# A Nanobody Against a Rhodococcus Acyl Carrier Protein

The target is an acyl carrier protein from Rhodococcus. The site is largely helical, with a hydrophobic patch beside a run of acidic residues.

Target sequence: MQTLNAQDVVRVRTVLEKFGKLPVPVESIDEAADLYDSGLTSHASVNVMIALEDEFDVEFPDTMLQKSTFGSINAIAAAIAQLTD

Starting nanobody: QLQLVESGGGLVQAGGSMRLSCAASGTLTVLLYGWHRQAPGKQRELVAKIVDDLTSYDDSVKGRFTISRDNTKNTVYLQMNSLKVEDTAVYYCAAITDEGWGLDYWGQGTQVTVSS

Modelled complex:
């Protein structure tokens, strides 16, 4: 399993706070929790995807442009770690 | 349903400019519009995408290409400036909709040929 360091996970949480439109503070969301169950909409998830590309200077390939890639903080971190490796 | 139709391609000299259009029609809400391209012998690659006011570009086109949209016409544009021979490809418009999260809707493509 690829993971980001703790500071990069904070960057992921910051993007979710700014763009996720979540009804609860992102700090209250466990890293393994399903973000869609936590209130992430399909519209917000696509905005989060683009914001993550800008934050980490990466481009998600077509194979990662799917709902599960953004399903939890852990999933996002794993995807970004793979792209920044 | 959603249909995407590209237009505006053709032949252009290196250093020139061209604007592609992608007209969308149908009842689905589009979450993301993307422009992809496929050069001969290469895999299709993402060039640019737009969600609301947020845009993202492949590094090879940053500063030269601009994606934009006109919601009154349900049309997305790709303005291509400072064109290079390497930009020669078939350009496809693609969309992610609120029906399903995936690039399930594609146009038929428009050829862009950049001559030296």
């Amino acid at each position: 399993m690829q993971t980001l360091n703790a500071q990069d996970v904070v960057r992921v949480r910051t993007v979710l706070e700014k763009f996720g439109k979540l009804p609860v503070p992102v700090e209250s969301i466990d890293e393994a929790a399903d973000l869609y169950d936590s209130g992430l909409t399909s519209h917000a998830s696509v905005n989060v995807m683009i914001a993550l590309e800008d934050e980490f200077d990466v481009e998600f390939p077509d194979t990662m442009l799917q709902k599960s890639t953004f399903g939890s903080i852990n999933a996002i971190a794993a995807a970004i770690a793979q792209l920044t490796d | 349903q959603l249909q995407l139709v590209e237009s505006g391609g053709g032949l252009v000299q290196a250093g020139g400019s061209m604007r592609l259009s992608c007209a969308a029609s149908g009842t689905l809400t589009v979450l993301l519009y993307g422009w992809h391209r496929q050069a001969p012998g290469k895999q299709r690659e993402l060039v640019a995408k737009i969600v609301d006011d947020l845009t993202s570009y492949d590094d090879s086109v940053k500063g030269r290409f601009t994606i934009s949209r006109d919601n009154t016409k349900n049309t997305v544009y790709l303005q291509m400036n400072s064109l290079k021979v390497e930009d020669t490809a078939v350009y496809y418009c693609a969309a992610i909709t609120d029906e399903g999260w995936g690039l399930d809707y594609w146009g038929q493509g428009t050829q862009v040929t950049v001559s030296s």

The nanobody's CDR1 lies against target Ser42, His43 and Val46. CDR2 covers target Asn47, Ile50 and Glu53, while CDR3 reaches between target Ser45 and Phe70. Numbering is sequential along each chain, without an antibody scheme.

All structures and binding effects here are computed rather than measured, and may be mistaken. Each mutant is compared with its parent, the best design so far.

## T55Q

The T55Q mutant is thought to bind about as well as the parent. Threonine and glutamine at this CDR2 position both merely graze target Ile50, and the parent stays.

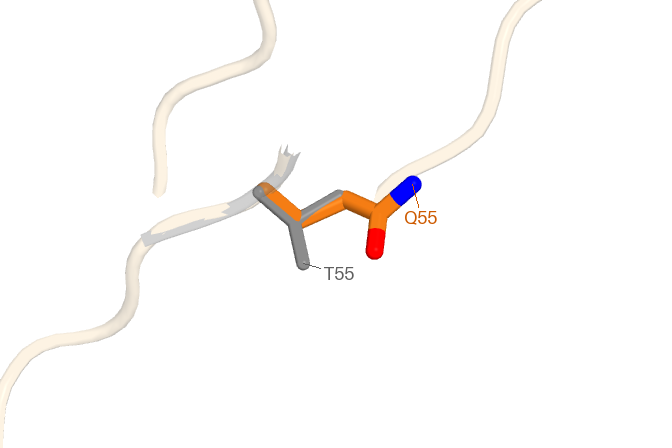
T55Q is shown with the old side chain gray and the new orange; target residues, otherwise blue, are too distant to appear. These views use one predicted model apiece and draw its polar contacts as dashes; only those that persist from model to model count as bonds in the text.

## L32K+V51P

On assessment, L32K+V51P is predicted to underperform the parent. Binder Val51 rests on target Val46, Asn47 and Ile50, while CDR1 Leu32 brushes target Met49. The mutant cannot be placed reliably; a buried charge or a proline-distorted CDR2 could be responsible.

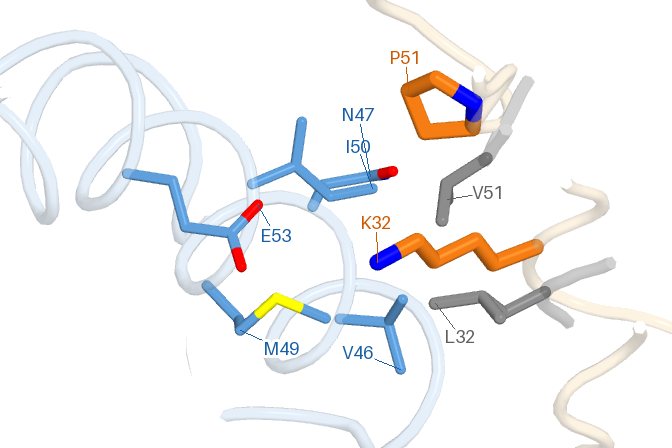
L32K+V51P is shown with target Val46, Asn47, Met49 and Ile50.

## W101R+G102Q

If you make W101R+G102Q, predicted binding goes down. CDR3 Trp101 hydrogen-bonds to target Ser45 and nestles against Val46, Leu65 and Phe70, among others; binder Gly102 skims target Leu65. The mutant's pose is uncertain, but two long polar side chains may suit this greasy surface poorly.

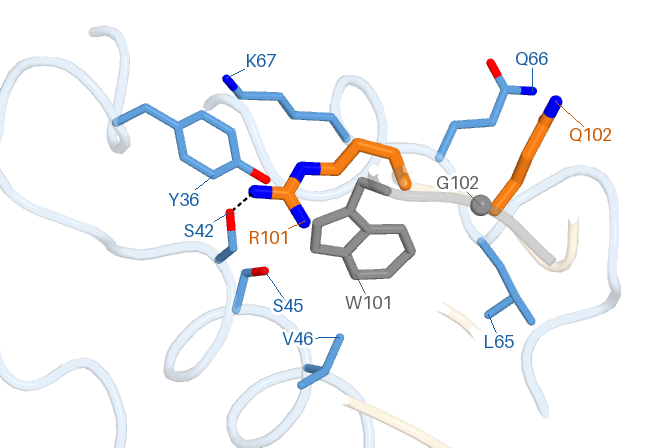
W101R+G102Q is shown with target Ser45, Val46, Leu65 and Lys67.

## I50E+V51I

With I50E+V51I, the nanobody is modelled as a looser binder. Binder Ile50 only grazes target Ile50, whereas binder Val51 sits against the helix. No dependable pose emerges to distinguish the effect of added charge from that of added bulk.

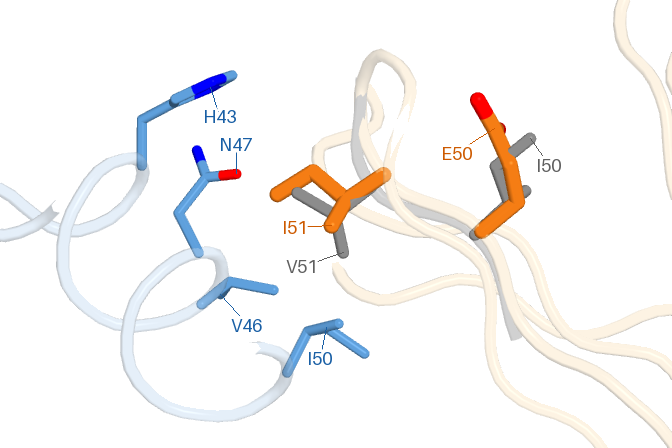
I50E+V51I is shown with target His43, Val46, Asn47 and Ile50.

## K49Y+D52L

Against the parent, K49Y+D52L is predicted to give a poorer binder. In CDR2, Lys49 forms a salt bridge with target Glu53, and Asp52 hydrogen-bonds to target His43 and Asn47. The new arrangement is unresolved, but tyrosine lacks the charge and leucine the polar group that these interactions require.

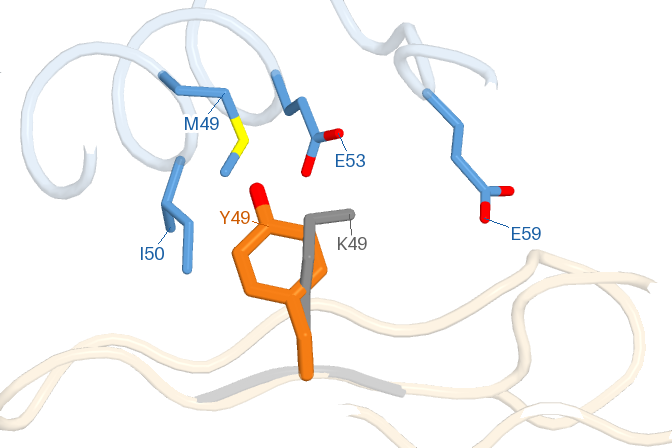
K49Y is overlaid on the parent's pose beside target Met49, Ile50, Glu53 and Glu59.

## T55A

T55A is thought to leave binding essentially unchanged. Alanine gives up the faint contact with target Ile50, and framework Leu46 leaves target Glu59. Neither contact appears important, and the starting design remains the parent.

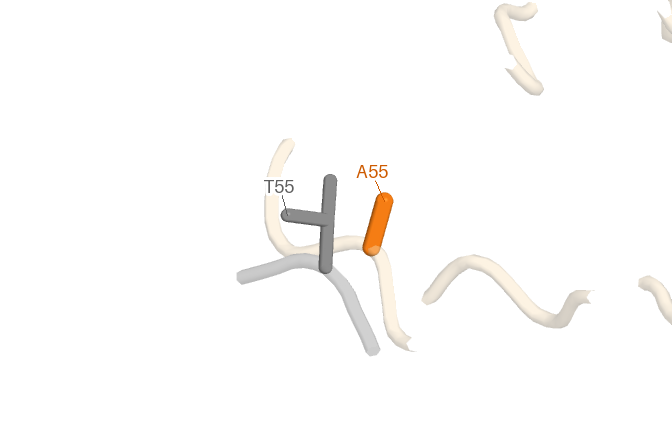
T55A is shown with no target residue near enough to draw.

## D52N

The D52N mutant is predicted to perform like the parent and is not kept. Asparagine preserves the hydrogen bond to target Asn47 but loses His43, so the negative charge seems dispensable. Packing against target Ile50 shifts from binder Lys49 to Ser56.

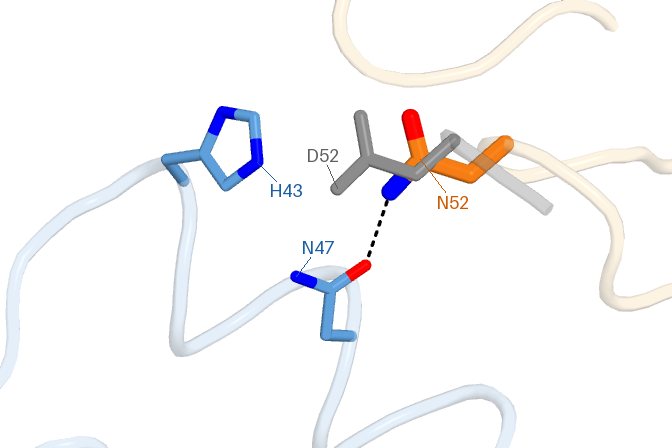
D52N is shown with target His43 and Asn47.

## L31V+L54R

If you make L31V+L54R, expected binding stays put. In CDR1, the smaller valine retains target His43 and Val46 but loses Ser42. In CDR2, arginine keeps target Phe19 and Ile50 and trades Asn47 for Ala51, its aliphatic stem perhaps standing in for leucine. The parent is retained.

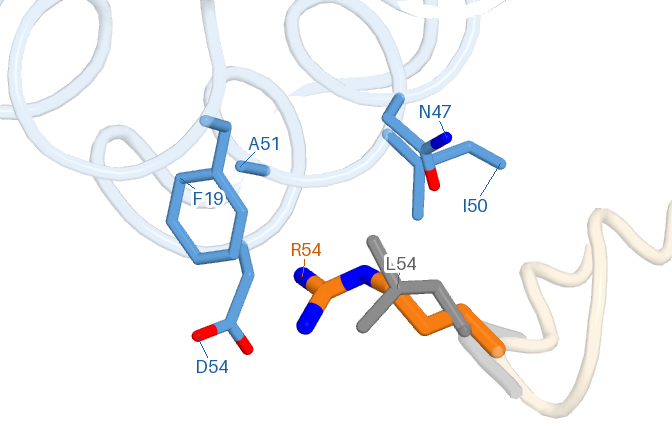
L54R is shown with target Phe19, Asn47, Ile50 and Ala51.

## L31Q+G102W

The L31Q+G102W pair yields a looser binder in the model. Binder Leu31, which lies against target Ser42, His43 and Val46, becomes polar, and Gly102 gains a large ring near target Leu65. Without a trustworthy pose, weaker packing and crowding remain conjectures.

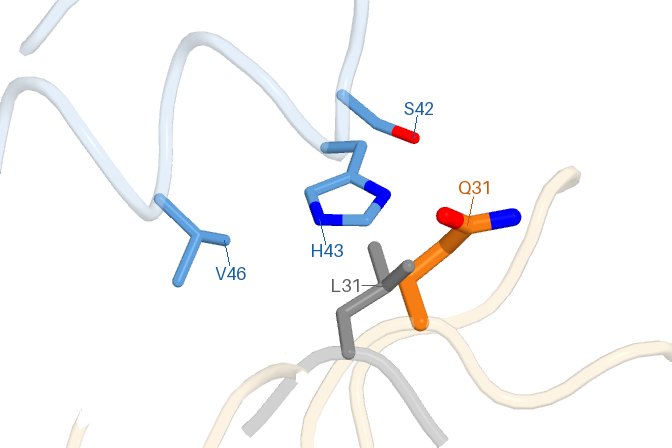
L31Q is shown with target Ser42, His43 and Val46.

## S56R

Against the parent, S56R is predicted to give a better binder. CDR2 Ser56 offers a hydrogen bond to target Glu53. Arginine forms salt bridges with target Glu53 and Asp54, hydrogen-bonds to the backbone of Glu53 and Val58, and lies along Ile50.

A long cation plausibly complements this acidic edge, and an unfavorable approach of binder Asp58 to target Glu59 also disappears. This mutant becomes the parent.

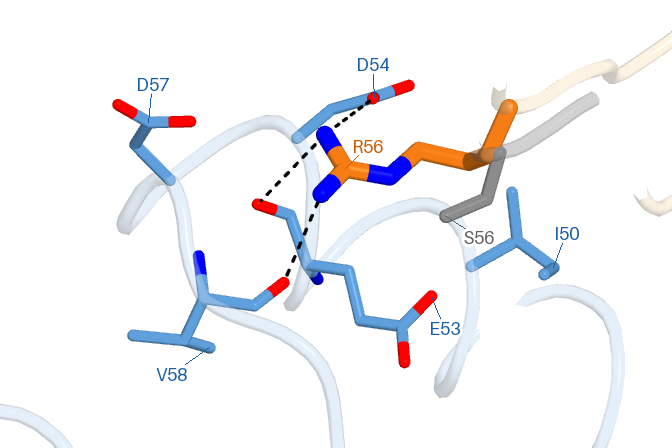
S56R is shown with target Ile50, Glu53, Asp54, Asp57 and Val58.

## D52Y+G102A

D52Y+G102A is thought to leave the nanobody less able to bind. Tyrosine loses aspartate's hydrogen bonds to target His43 and Asn47. Alanine loses the backbone hydrogen bond that Gly102 makes to target Leu65 in this parent. Either loss could matter.

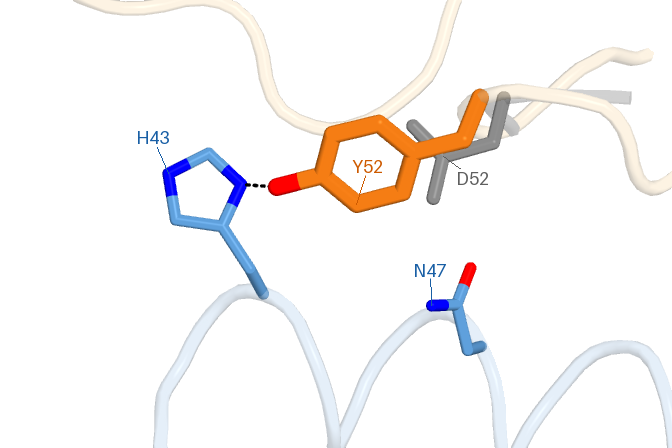
D52Y is shown with target His43 and Asn47.

## D52S+W101P

On assessment, D52S+W101P is expected to underperform the parent, and its position on the target is uncertain. Serine may be too short to bridge target His43 and Asn47, while proline removes tryptophan's broad packing and constrains CDR3.

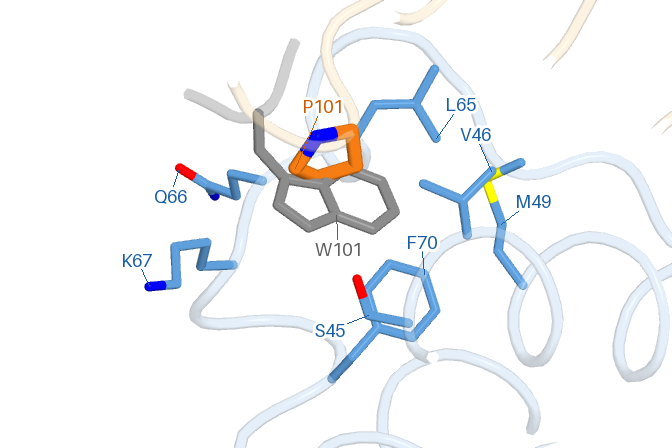
W101P is shown with target Ser45, Val46, Met49, Leu65 and Phe70.

## L32K+G102L

If you make L32K+G102L, predicted binding falls sharply. In this parent, binder Leu32 rests on target Val46 and Ile50, unpromising neighbors for a charge. Leucine at 102 might also disturb the backbone bond to target Leu65, though no reliable pose confirms either idea.

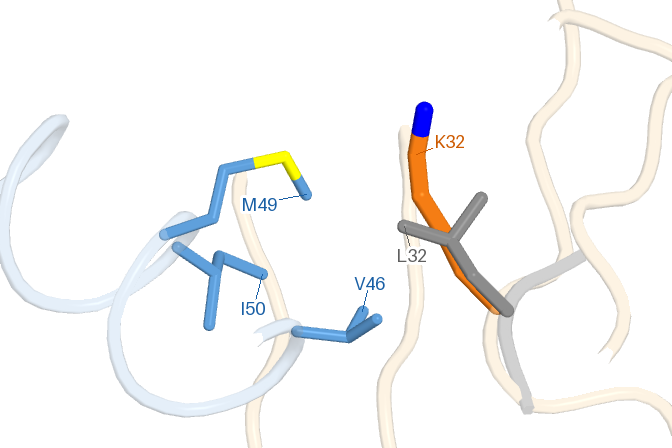
L32K is shown with target Val46, Met49 and Ile50.

## W101H

With W101H, the nanobody is computed to bind about as tightly as the parent, which stays. Histidine only brushes target Leu65, giving up tryptophan's extensive packing and its hydrogen bond to target Ser45. The contacts do not explain this tolerance.

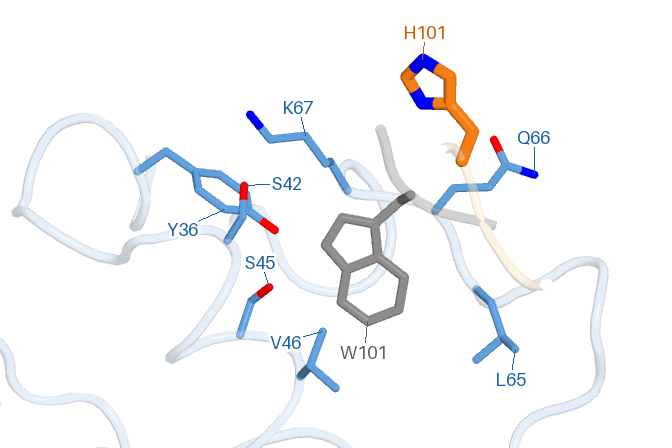
W101H is shown with target Ser45, Val46, Leu65 and Lys67.

## L31Y+V51A

Against the parent, L31Y+V51A is predicted to give a far better binder. Tyrosine covers target Ser42, His43 and Val46, as leucine does. Alanine keeps target Ile50 but releases Val46 and Asn47, and binder Arg56 loses its salt bridge to target Glu53.

These contacts do not readily explain the gain. A broader CDR1 ring and a smaller CDR2 side chain may seat the helix better, but neither can be credited alone. Both are carried forward.

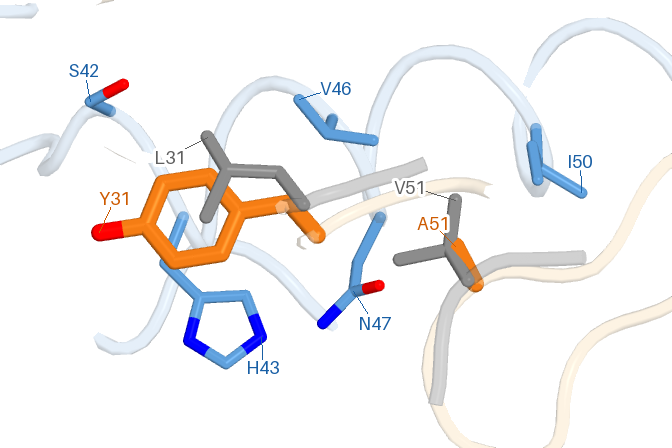
L31Y+V51A is shown with target Ser42, His43, Val46, Asn47 and Ile50.

## T29I+W101M

T29I+W101M is thought to leave the nanobody better able to bind. CDR1 position 29 makes no lasting target contact before or after. Methionine loses the hydrogen bond to target Ser45 and the packing against Leu65, but still touches Ser45, Val46, Met49, Gln66, Lys67 and Phe70.

Its flexible chain may fit this surface better, or isoleucine may act indirectly. The double mutant becomes the parent.

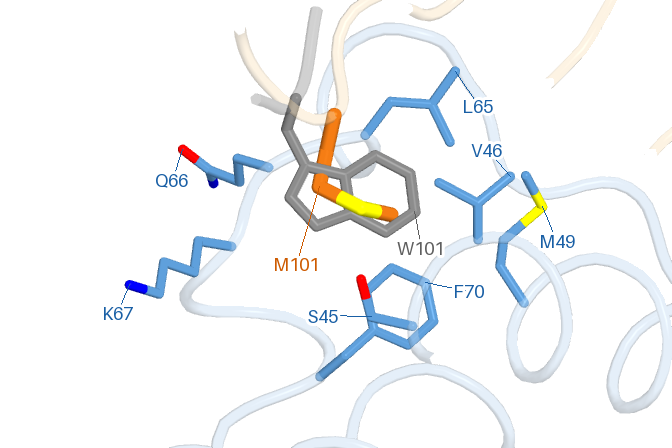
W101M is shown with target Ser45, Val46, Met49, Lys67 and Phe70.

## R56S+G102S

The R56S+G102S mutant is predicted to underperform the parent by a wide margin. Binder Arg56 here forms salt bridges with target Glu53, Asp54 and Asp57; serine manages only a hydrogen bond to Glu53. Binder Asp58 and Asp59 also approach like charges on the target.

Binder position 102 grazes target Leu65 either way, so lost charge complementarity is the likelier cause, although it is not isolated.

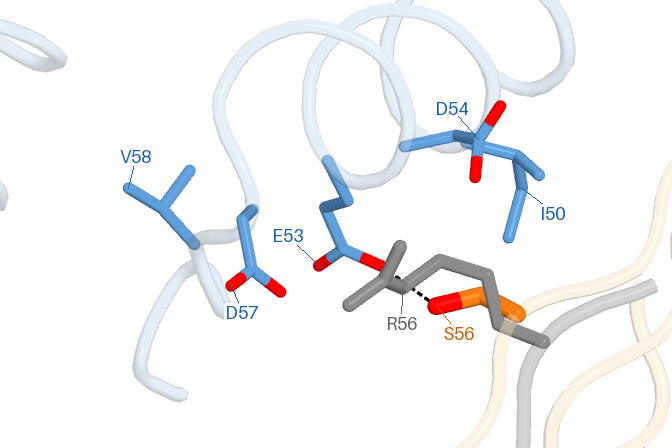
R56S is shown with target Ile50, Glu53, Asp54 and Asp57.

## T29I+L31Y+V51A+S56R+W101M

The best design carries these five substitutions. It is predicted to bind far better than the starting nanobody, and its interface is modelled with confidence.

Final sequence: QLQLVESGGGLVQAGGSMRLSCAASGTLIVYLYGWHRQAPGKQRELVAKIADDLTRYDDSVKGRFTISRDNTKNTVYLQMNSLKVEDTAVYYCAAITDEGMGLDYWGQGTQVTVSS

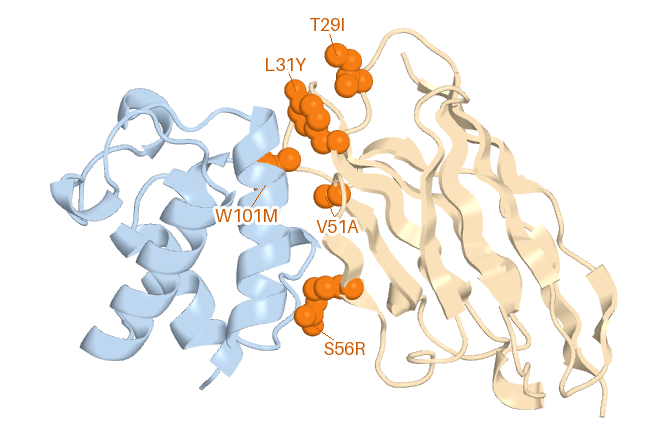
The final complex has the target pale blue, the binder pale orange, and the side chains changed from the start as orange spheres.

## What the target asks of a binder

The predictions favor nonpolar packing around target Val46 and Ile50, with positive charge facing the acidic edge. Binder Arg56 is the clearest single gain, reaching target Glu53, Asp54 and Asp57, while binder Lys49 also pairs with target Glu53.

Along the helix, they favor an aromatic Tyr31 together with a small Ala51 in the binder; in the final model the tyrosine also hydrogen-bonds to target Ser42. Binder position 52 suits a compact hydrogen-bonding partner for target Asn47, either aspartate or asparagine. Binder Leu32 and Leu54 add packing, though 54 also accepts arginine, and 55 tolerates both replacements tried. At binder position 101, methionine, introduced with Ile29, covers the surface around target Met49 and Phe70, so tryptophan appears unnecessary.

The predictions discourage charge at binder positions 32 and 50, proline at 51 or 101, large hydrophobic groups at 52, and replacing Gly102. Each of these cautions comes from double mutants, so individual blame remains uncertain.